# Designing a minibinder against an Arenibacter PaaI family thioesterase

The target is a PaaI family thioesterase from Arenibacter.

Target sequence: MTEKNYKDYLIRSFGKSEILKLMKAKIVTIDSGRFEMKIPREKFMLRPAGMYNGSTIASLADLSSGYAVATTKAIGSYFATVELKVNYLSPAIGDELKAKAKVIKSGKILSVVSSDIFSVMKDREKHIATALVTIMQIKNLDNNEQVD

Starting binder: SEILPPETKNEAQDIVNRKVAREARKEFGPDVEFGQLADALIVYDEKGKKLLKVDVTATPIKDENGKLKAWRVATKTTRNN

Computed backbone of the complex, before any changes:
């Protein structure tokens, strides 16, 4: 397969991920070094007051960053998050959340990603969180370990 | 096209996606895989070959006061031979 098939590989990987299925996540954009995704508003994602939990936002930052790194690496590469720092900028209120991840540095072992999280209401986006994520490429020594 | 009851755009697309998935499994067997990019649902065989792309367009139907009444959902299927 050619490197142009990397988008189909990632689309399939995304579609097989159980956590992404649970979140009803959808890919918005896949480009080299850029990955955008969105999730709808679901009751389990919310605090009692109706805003998205910080844990939901952090999960979105982590997942979008892993896929962003994957767009810069060989098909079948495996990853683990080493560090996730999230700054919550505003209450997350809206009909969906959108993550926009951009690879800052794609290193051989470590990659650094900026993931920005937006709440969306009636097609208006509000920047509610920003994250800096360090992703490590890991070896698949026995072909028995995969990271989604 | 199809007119669906008043729900969110995501719910309207999910209804269509489930229908497409059922039809794809009937046509291509139970081992097909599904992906999504933007508003398109993509069907793959188990080896990763793209079989179909179904572009889904959902537009709101509003009453004279601008209140959401329903969704018009249209699909366009592109087959990969």
């Amino acid at each position: 397969m050619t490197e142009k098939n990397y988008k189909d590989y990632l689309i399939r990987s995304f579609g097989k991920s159980e956590i992404l299925k649970l979140m009803k996540a959808k890919i918005v954009t896949i480009d080299s070094g850029r990955f955008e995704m969105k999730i709808p508003r679901e009751k389990f994602m919310l605090r009692p007051a109706g805003m998205y939990n910080g844990s939901t936002i952090a999960s979105l930052a982590d997942l979008s960053s892993g896929y962003a790194v994957a767009t810069t690496k060989a098909i079948g590469s495996y990853f683990a998050t080493v560090e996730l720092k999230v700054n919550y900028l505003s209450p997350a209120i809206g009909d969906e959340l959108k993550a926009k991840a951009k690879v800052i540095k794609s290193g051989k072992i470590l990659s650094v990603v900026s993931s920005d999280i937006f709440s969306v209401m009636k097609d208006r986006e509000k920047h509610i969180a920003t994250a800096l994520v360090t992703i490590m490429q890991i070896k698949n020594l026995d072909n028995n370990e995969q990271v989604d | 096209s199809e007119i669906l009851p008043p729900e969110t755009k995501n719910e309207a697309q999910d209804i269509v996606n489930r229908k497409v998935a059922r039809e794809a499994r009937k046509e291509f067997g139970p081992d097909v895989e599904f992906g999504q990019l933007a508003d398109a649902l993509i069907v793959y065989d188990e080896k990763g070959k793209k079989l179909l792309k179904v572009d889904v367009t959902a537009t709101p139907i509003k009453d004279e006061n601008g209140k959401l009444k329903a969704w018009r959902v249209a699909t366009k299927t592109t087959r990969n031979n």

All structures and binding outcomes here are computational predictions, not measurements.

## Step 1

Were the binder to carry Q36P, A38E and A40E, how would it fare against the starting design?

It would likely bind better, and it becomes the incumbent. In the binder's second strand, P36 trades glutamine's packing against target K26 for packing against F14 and G15, and still hydrogen-bonds to the target's I27 backbone. Binder E38 keeps its own backbone bond to I27, adds contact with V28 and forms a salt bridge with target K38. Position 40 makes no lasting contact either way. The new packing and charge pairing plausibly help, though neither is tested alone.

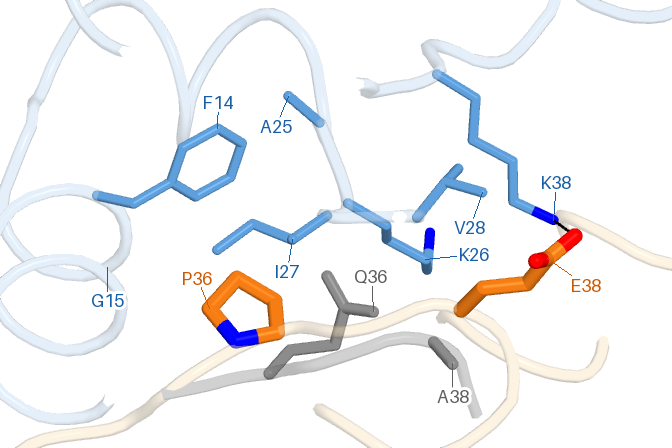
Q36P and A38E near target F14, G15, I27 and K38, with old side chains gray, new ones orange and target residues blue. In every panel, a dashed line is a polar contact in that particular model; some don't hold up in repeat predictions, and the text doesn't count them.

## Step 2

A colleague expects the D14Y, E46K and K50M variant to bind more poorly than the incumbent. Do the predictions agree?

Yes, it is predicted to be far worse, with no reliable placement on the target. In the binder's first helix, D14 forms a salt bridge with target K24 that tyrosine cannot reproduce. The loop residues contribute a backbone bond from E46 to target R12 and a faint contact from K50 to D8. Losing the acid may matter, but the effects cannot be separated.

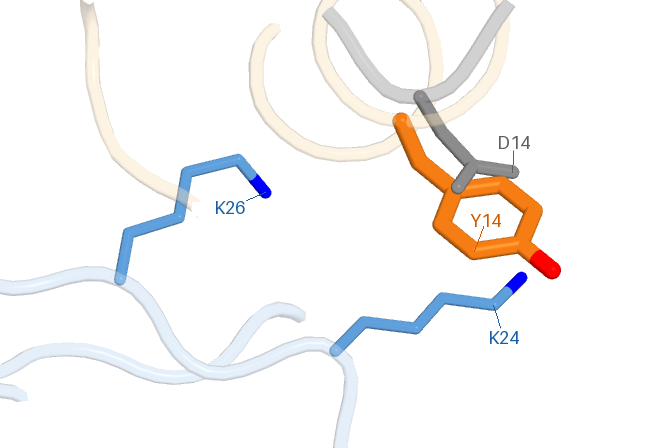
D14Y overlaid on the incumbent's pose, near target K24 and K26.

## Step 3

What happens to binding when the binder carries N17L, F34E and K50D?

Predicted binding deteriorates sharply, leaving no trustworthy complex. The original residues only graze the target: N17 at K26, F34 at I11 and G15, and K50 at D8. An aspartate at 50 could repel target D8, while glutamate would be a poor substitute for F34 in nonpolar surroundings.

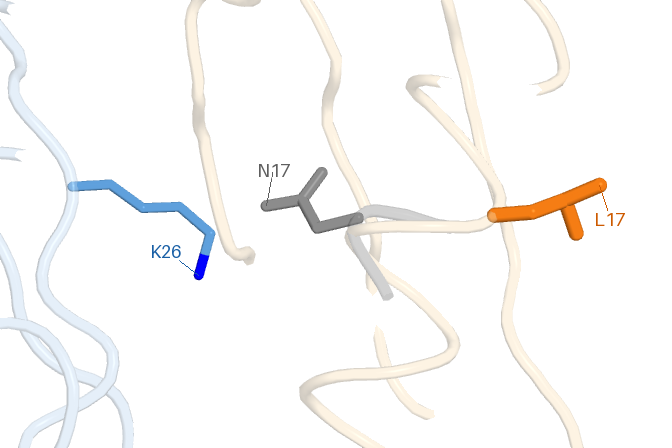
N17L superimposed on the incumbent's pose, beside target K26.

## Step 4

How should the N10Y, D39N and E46K variant rank against the incumbent?

It ranks above it in predicted binding, and all three substitutions carry forward. In the first helix, N10 touches target P40 and hydrogen-bonds to E96. Tyrosine, with its broad ring and polar tip, lies against target K26, K38, I39, P40 and E96 and hydrogen-bonds to the backbone of K24, K26 and K38. Binder position 39 stays out of contact, and K46 retains the backbone bond to target R12. Y10 is the most visible change, but that does not prove it causes the gain.

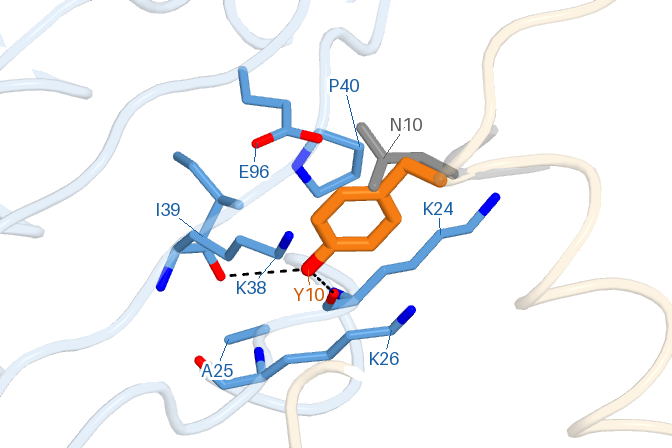
N10Y among target K24, K26, K38, I39, P40 and E96.

## Step 5

How would a binder with P6A, N17Q and L52A fare?

It would likely be on par with the incumbent, which stays. The longer Q17 hydrogen-bonds to target K26, which N17 only brushes, and binder D14 gains a salt bridge to that lysine. However, binder Y10 and Q13 lose their hydrogen bonds to K26, so gains and losses may cancel. Positions 6 and 52 have no persistent target contact.

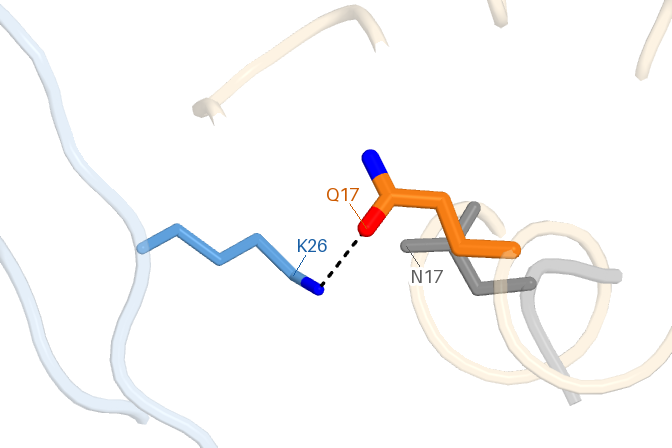
N17Q beside target K26.

## Step 6

Is a colleague right to think that P6A, P30D and L52A together weaken binding?

Yes, predicted binding is far weaker. None of these positions holds the target before or after, yet binder T8 loses contact with target D95, and Y10 loses its bonds to the K26 and K38 backbone. Since P6A and L52A are tolerated in step 5, suspicion falls on P30D, perhaps through a change in loop shape. The absence of N17Q also distinguishes this variant.

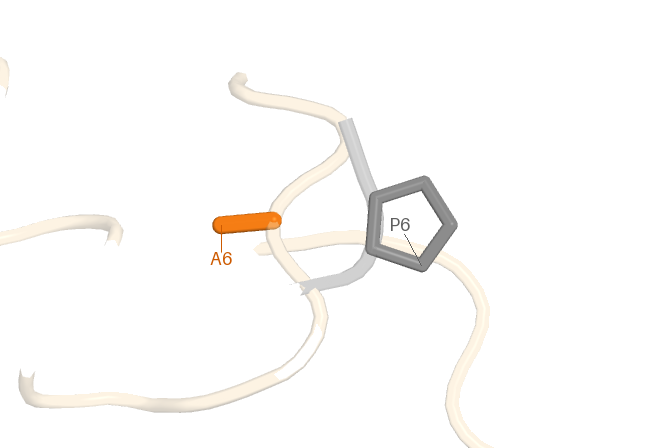
P6A, with no target residue close enough to be drawn.

## Step 7

What do Y10I, R18Y and K50G do to binding?

It probably drops steeply, as no convincing bound arrangement emerges. Isoleucine lacks the hydroxyl and reach of Y10, and glycine removes the salt bridge that K50 makes with target D8 in the incumbent. R18Y removes a positive charge near target K24, but any relief is evidently insufficient.

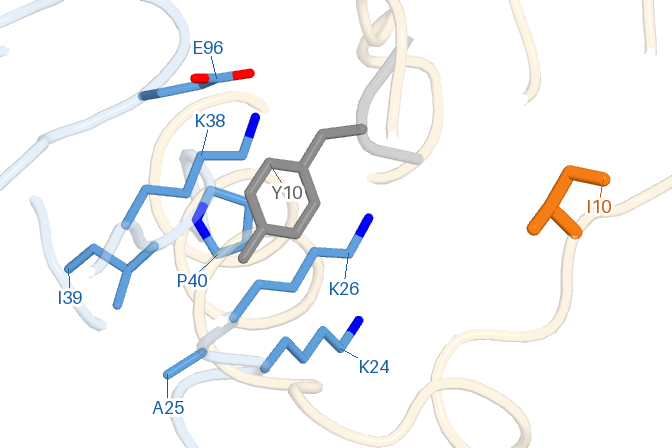
Y10I laid onto the incumbent's pose, near target K26, K38, P40 and E96.

## Step 8

Where should the E33R, E38R and Y44F variant rank?

It ranks far below the incumbent in predicted binding, without a dependable pose. Binder E33 pairs with target R12 and K16, and E38 with target K38, so both arginines would turn attraction into repulsion. Y44F also deletes the hydroxyl that bonds to target D8. Any of these could contribute.

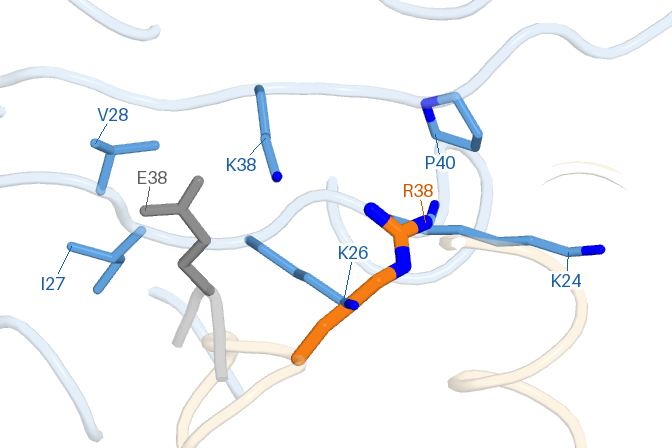
E38R overlaid on the incumbent's pose, near target I27, V28 and K38.

## Step 9

Were the binder to carry R18L, F34L and K50Q, how would it compare?

It would likely be far worse, and its position on the target becomes uncertain. Neutral glutamine cannot preserve the K50 salt bridge to target D8. R18 merely sits near the like-charged target K24, and F34 only skims I11 and G15, so contacts say little about the leucines.

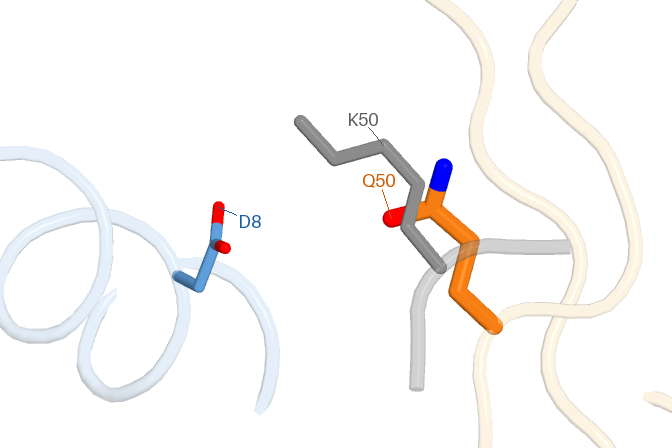
K50Q beside target D8.

## Step 10

A colleague expects D14E, L37Y and E38Y to leave binding comparable. Do the predictions bear this out?

No, they indicate much poorer binding and no credible complex. E38Y gives up the salt bridge to target K38, while L37Y brings a polar hydroxyl to a position that packs against the nonpolar target I11. D14E keeps the charge of a residue now only lightly touching target K24, making it a less obvious cause.

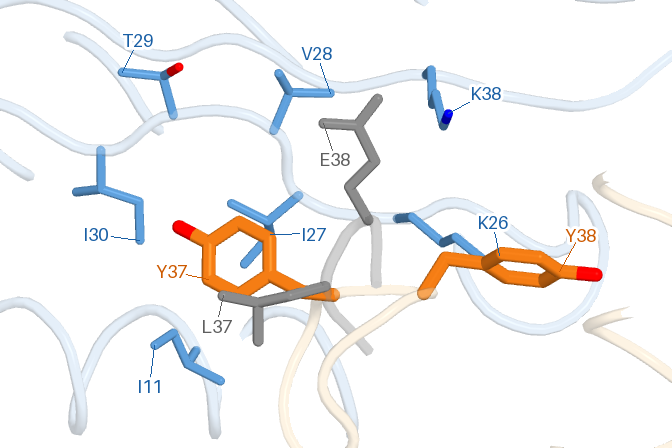
E38Y and L37Y superimposed on the incumbent's pose, near target I11, I27, I30 and K38.

## Step 11

What happens to binding with Y44F, K47R and G48R?

It probably deteriorates greatly, and the binder finds no reliable placement. Y44, in the third strand, rests against target D8, I11 and R12. Phenylalanine keeps the ring but cannot hydrogen-bond to D8. Loop positions 47 and 48 lie at the edge of target R12, where added positive charge could also hurt.

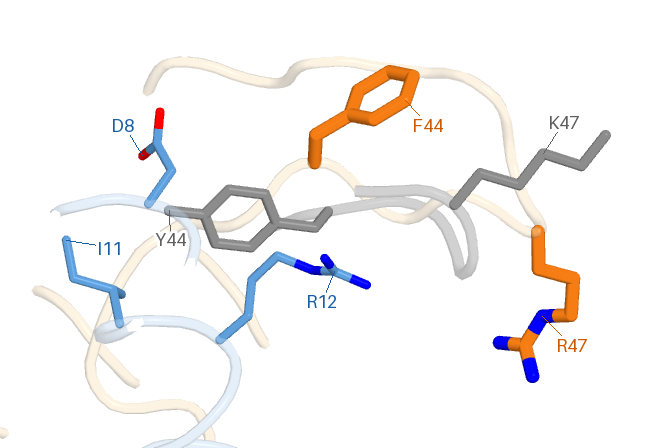
Y44F and K47R laid onto the incumbent's pose, near target D8, I11 and R12.

## Step 12

How should the L37V, E38Q and K50D variant be ranked?

Its predicted binding falls far below the incumbent's, with no trustworthy pose. Valine has less reach toward target I11, glutamine lacks the charge that pairs with target K38, and aspartate would face target D8 with a like charge. Together they plausibly undermine both packing and charge matching.

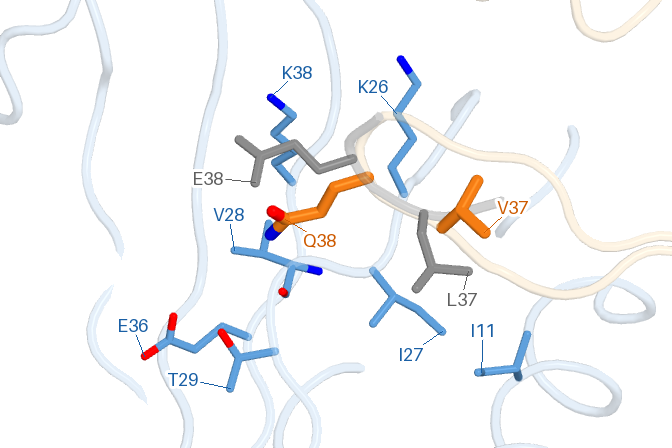
E38Q and L37V overlaid on the incumbent's pose, near target I11, I27 and K38.

## Step 13

How would the binder fare with Y10N, E38D and K49R?

It would likely be on par, so the incumbent remains. Binder D38 preserves glutamate's contacts, including the salt bridge to target K38, and position 49 stays off the target. N10 retains only packing against target P40 and a hydrogen bond to E96, while binder T8 leaves target D95. Tyrosine's extensive contacts thus appear dispensable in this combination, which cautions against crediting it alone for step 4.

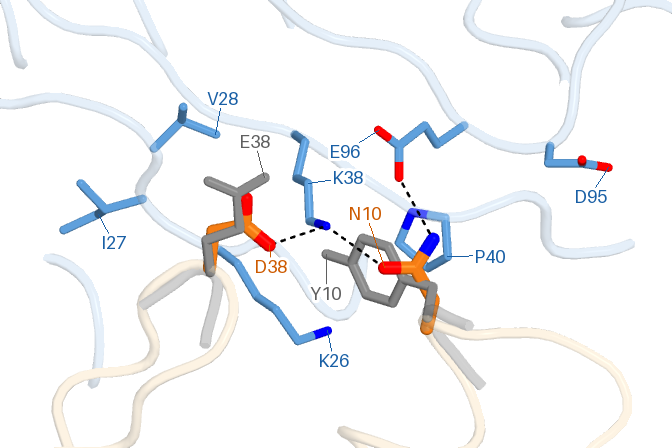
Y10N and E38D near target K26, K38, P40 and E96.

## Step 14

Is it true, as a colleague thinks, that N17I, R18I and L37I make a poorer binder?

Yes, a far poorer one by prediction, with no convincing complex. Helix positions 17 and 18 lie near target K26 and K24, and isoleucine offers no polar partner for either. At 37, its branching near the backbone may alter packing against target I11. These modest contacts do not clearly explain so large a loss.

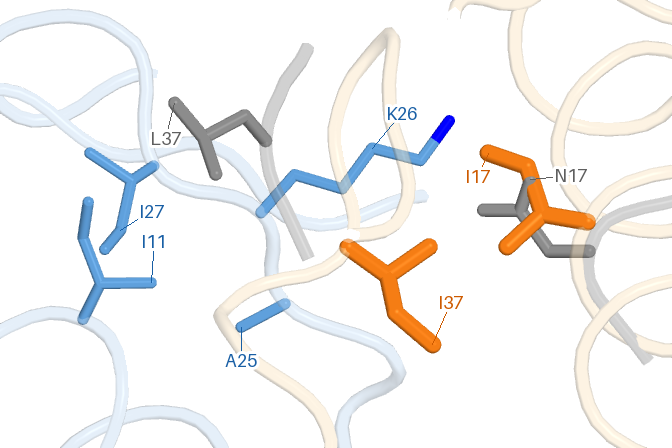
L37I and N17I superimposed on the incumbent's pose, near target I11, K26 and I27.

## Step 15

What becomes of binding with Y10F, L37F and G48D?

It probably worsens drastically, and no dependable pose is found. Y10F removes the hydroxyl available for bonding to the target backbone. L37F enlarges the side chain against target I11, and G48D replaces a flexible loop glycine near target R12. The result cannot be pinned on any one substitution.

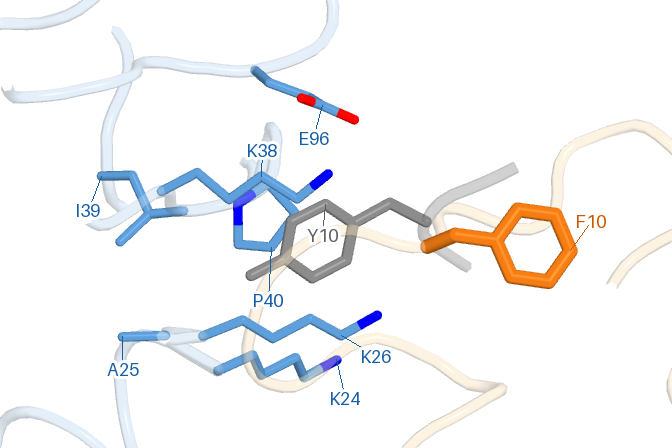
Y10F laid onto the incumbent's pose, near target K24, K26, K38 and P40.

## Step 16

Where should the P6A, N17Q and L37F variant rank?

It ranks above the incumbent in predicted binding and replaces it. Where L37 touches only target I11, F37 reaches I11, I27 and I30. Binder Q17 hydrogen-bonds to target K26 and D14 forms a salt bridge with it, while Q13 loses its bond there. Binder E38 leaves target V28 and nears the like-charged E96. A6 makes no lasting contact.

Step 5 shares P6A and N17Q without a gain, so fuller nonpolar packing by F37 is the likeliest explanation, although L52 is also retained here. The loss in step 15 then probably involves Y10F or G48D.

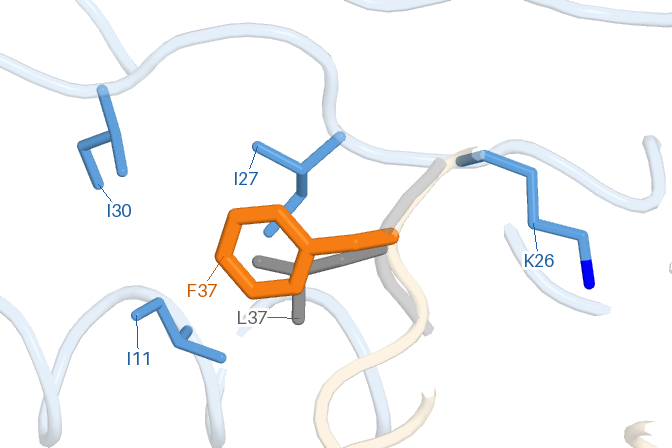
L37F beside target I11, I27 and I30.

## Step 17

Were the binder to carry Y10S, E33I and K47E, how would it fare?

It would likely be far worse than the incumbent, with no credible placement. Serine is too short to reproduce Y10's contacts, and isoleucine abolishes the E33 salt bridges to target R12 and K16. Binder K47 only brushes target M1 and R12. Given the tolerance for N10 in step 13, E33I is a strong suspect, though an unproven one.

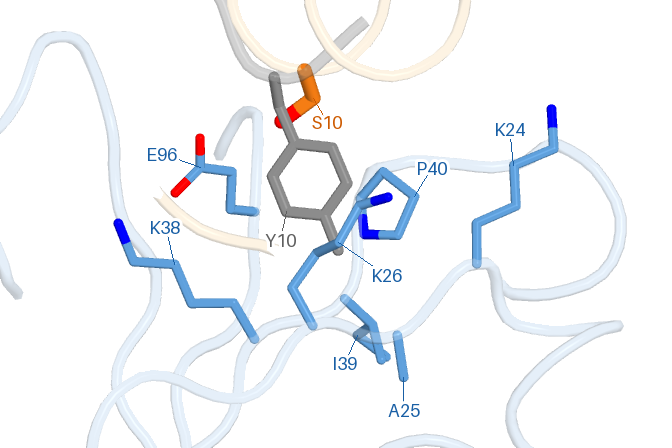
Y10S overlaid on the incumbent's pose, near target K26, K38, P40 and E96.

## What the target wants from a binder

The best design comes from step 16 and carries P6A, N10Y, N17Q, Q36P, L37F, A38E, D39N, A40E and E46K. It is predicted to bind far better than the start, with a confidently modelled interface.

Final binder: SEILPAETKYEAQDIVQRKVAREARKEFGPDVEFGPFENELIVYDKKGKKLLKVDVTATPIKDENGKLKAWRVATKTTRNN

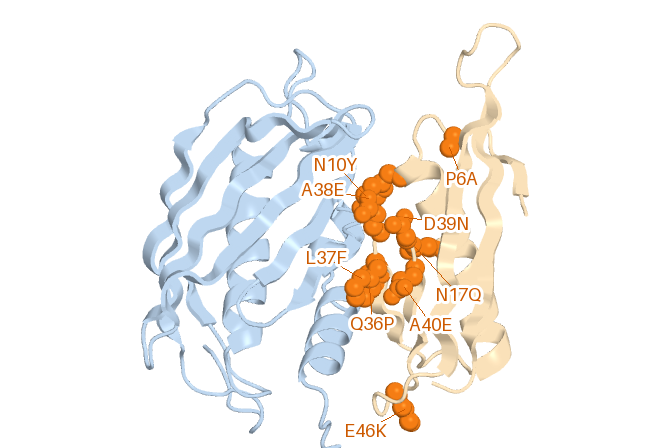
The final complex, with the target pale blue, the binder pale orange and side chains that differ from the start as orange spheres.

The predictions favor backbone pairing with target I27 through binder positions 36 and 38. Between them, phenylalanine at 37 covers target I11, I27 and I30, while P36 rests against F14 and G15.

Around this center, they favor matched charges: E33 for target R12 and K16, either acid at 38 for target K38, and K50 for target D8. Binder Y44 adds packing and a hydrogen bond to D8. In the helix, D14 and Q17 suit target K26, and tyrosine at 10 makes broad contact, though asparagine is tolerated in one combination.

The predictions disfavor variants that neutralize or reverse those charges, strip the hydroxyl from Y10 or Y44, or replace F34 or P30. Each such change comes with others, so these are cautions rather than isolated effects.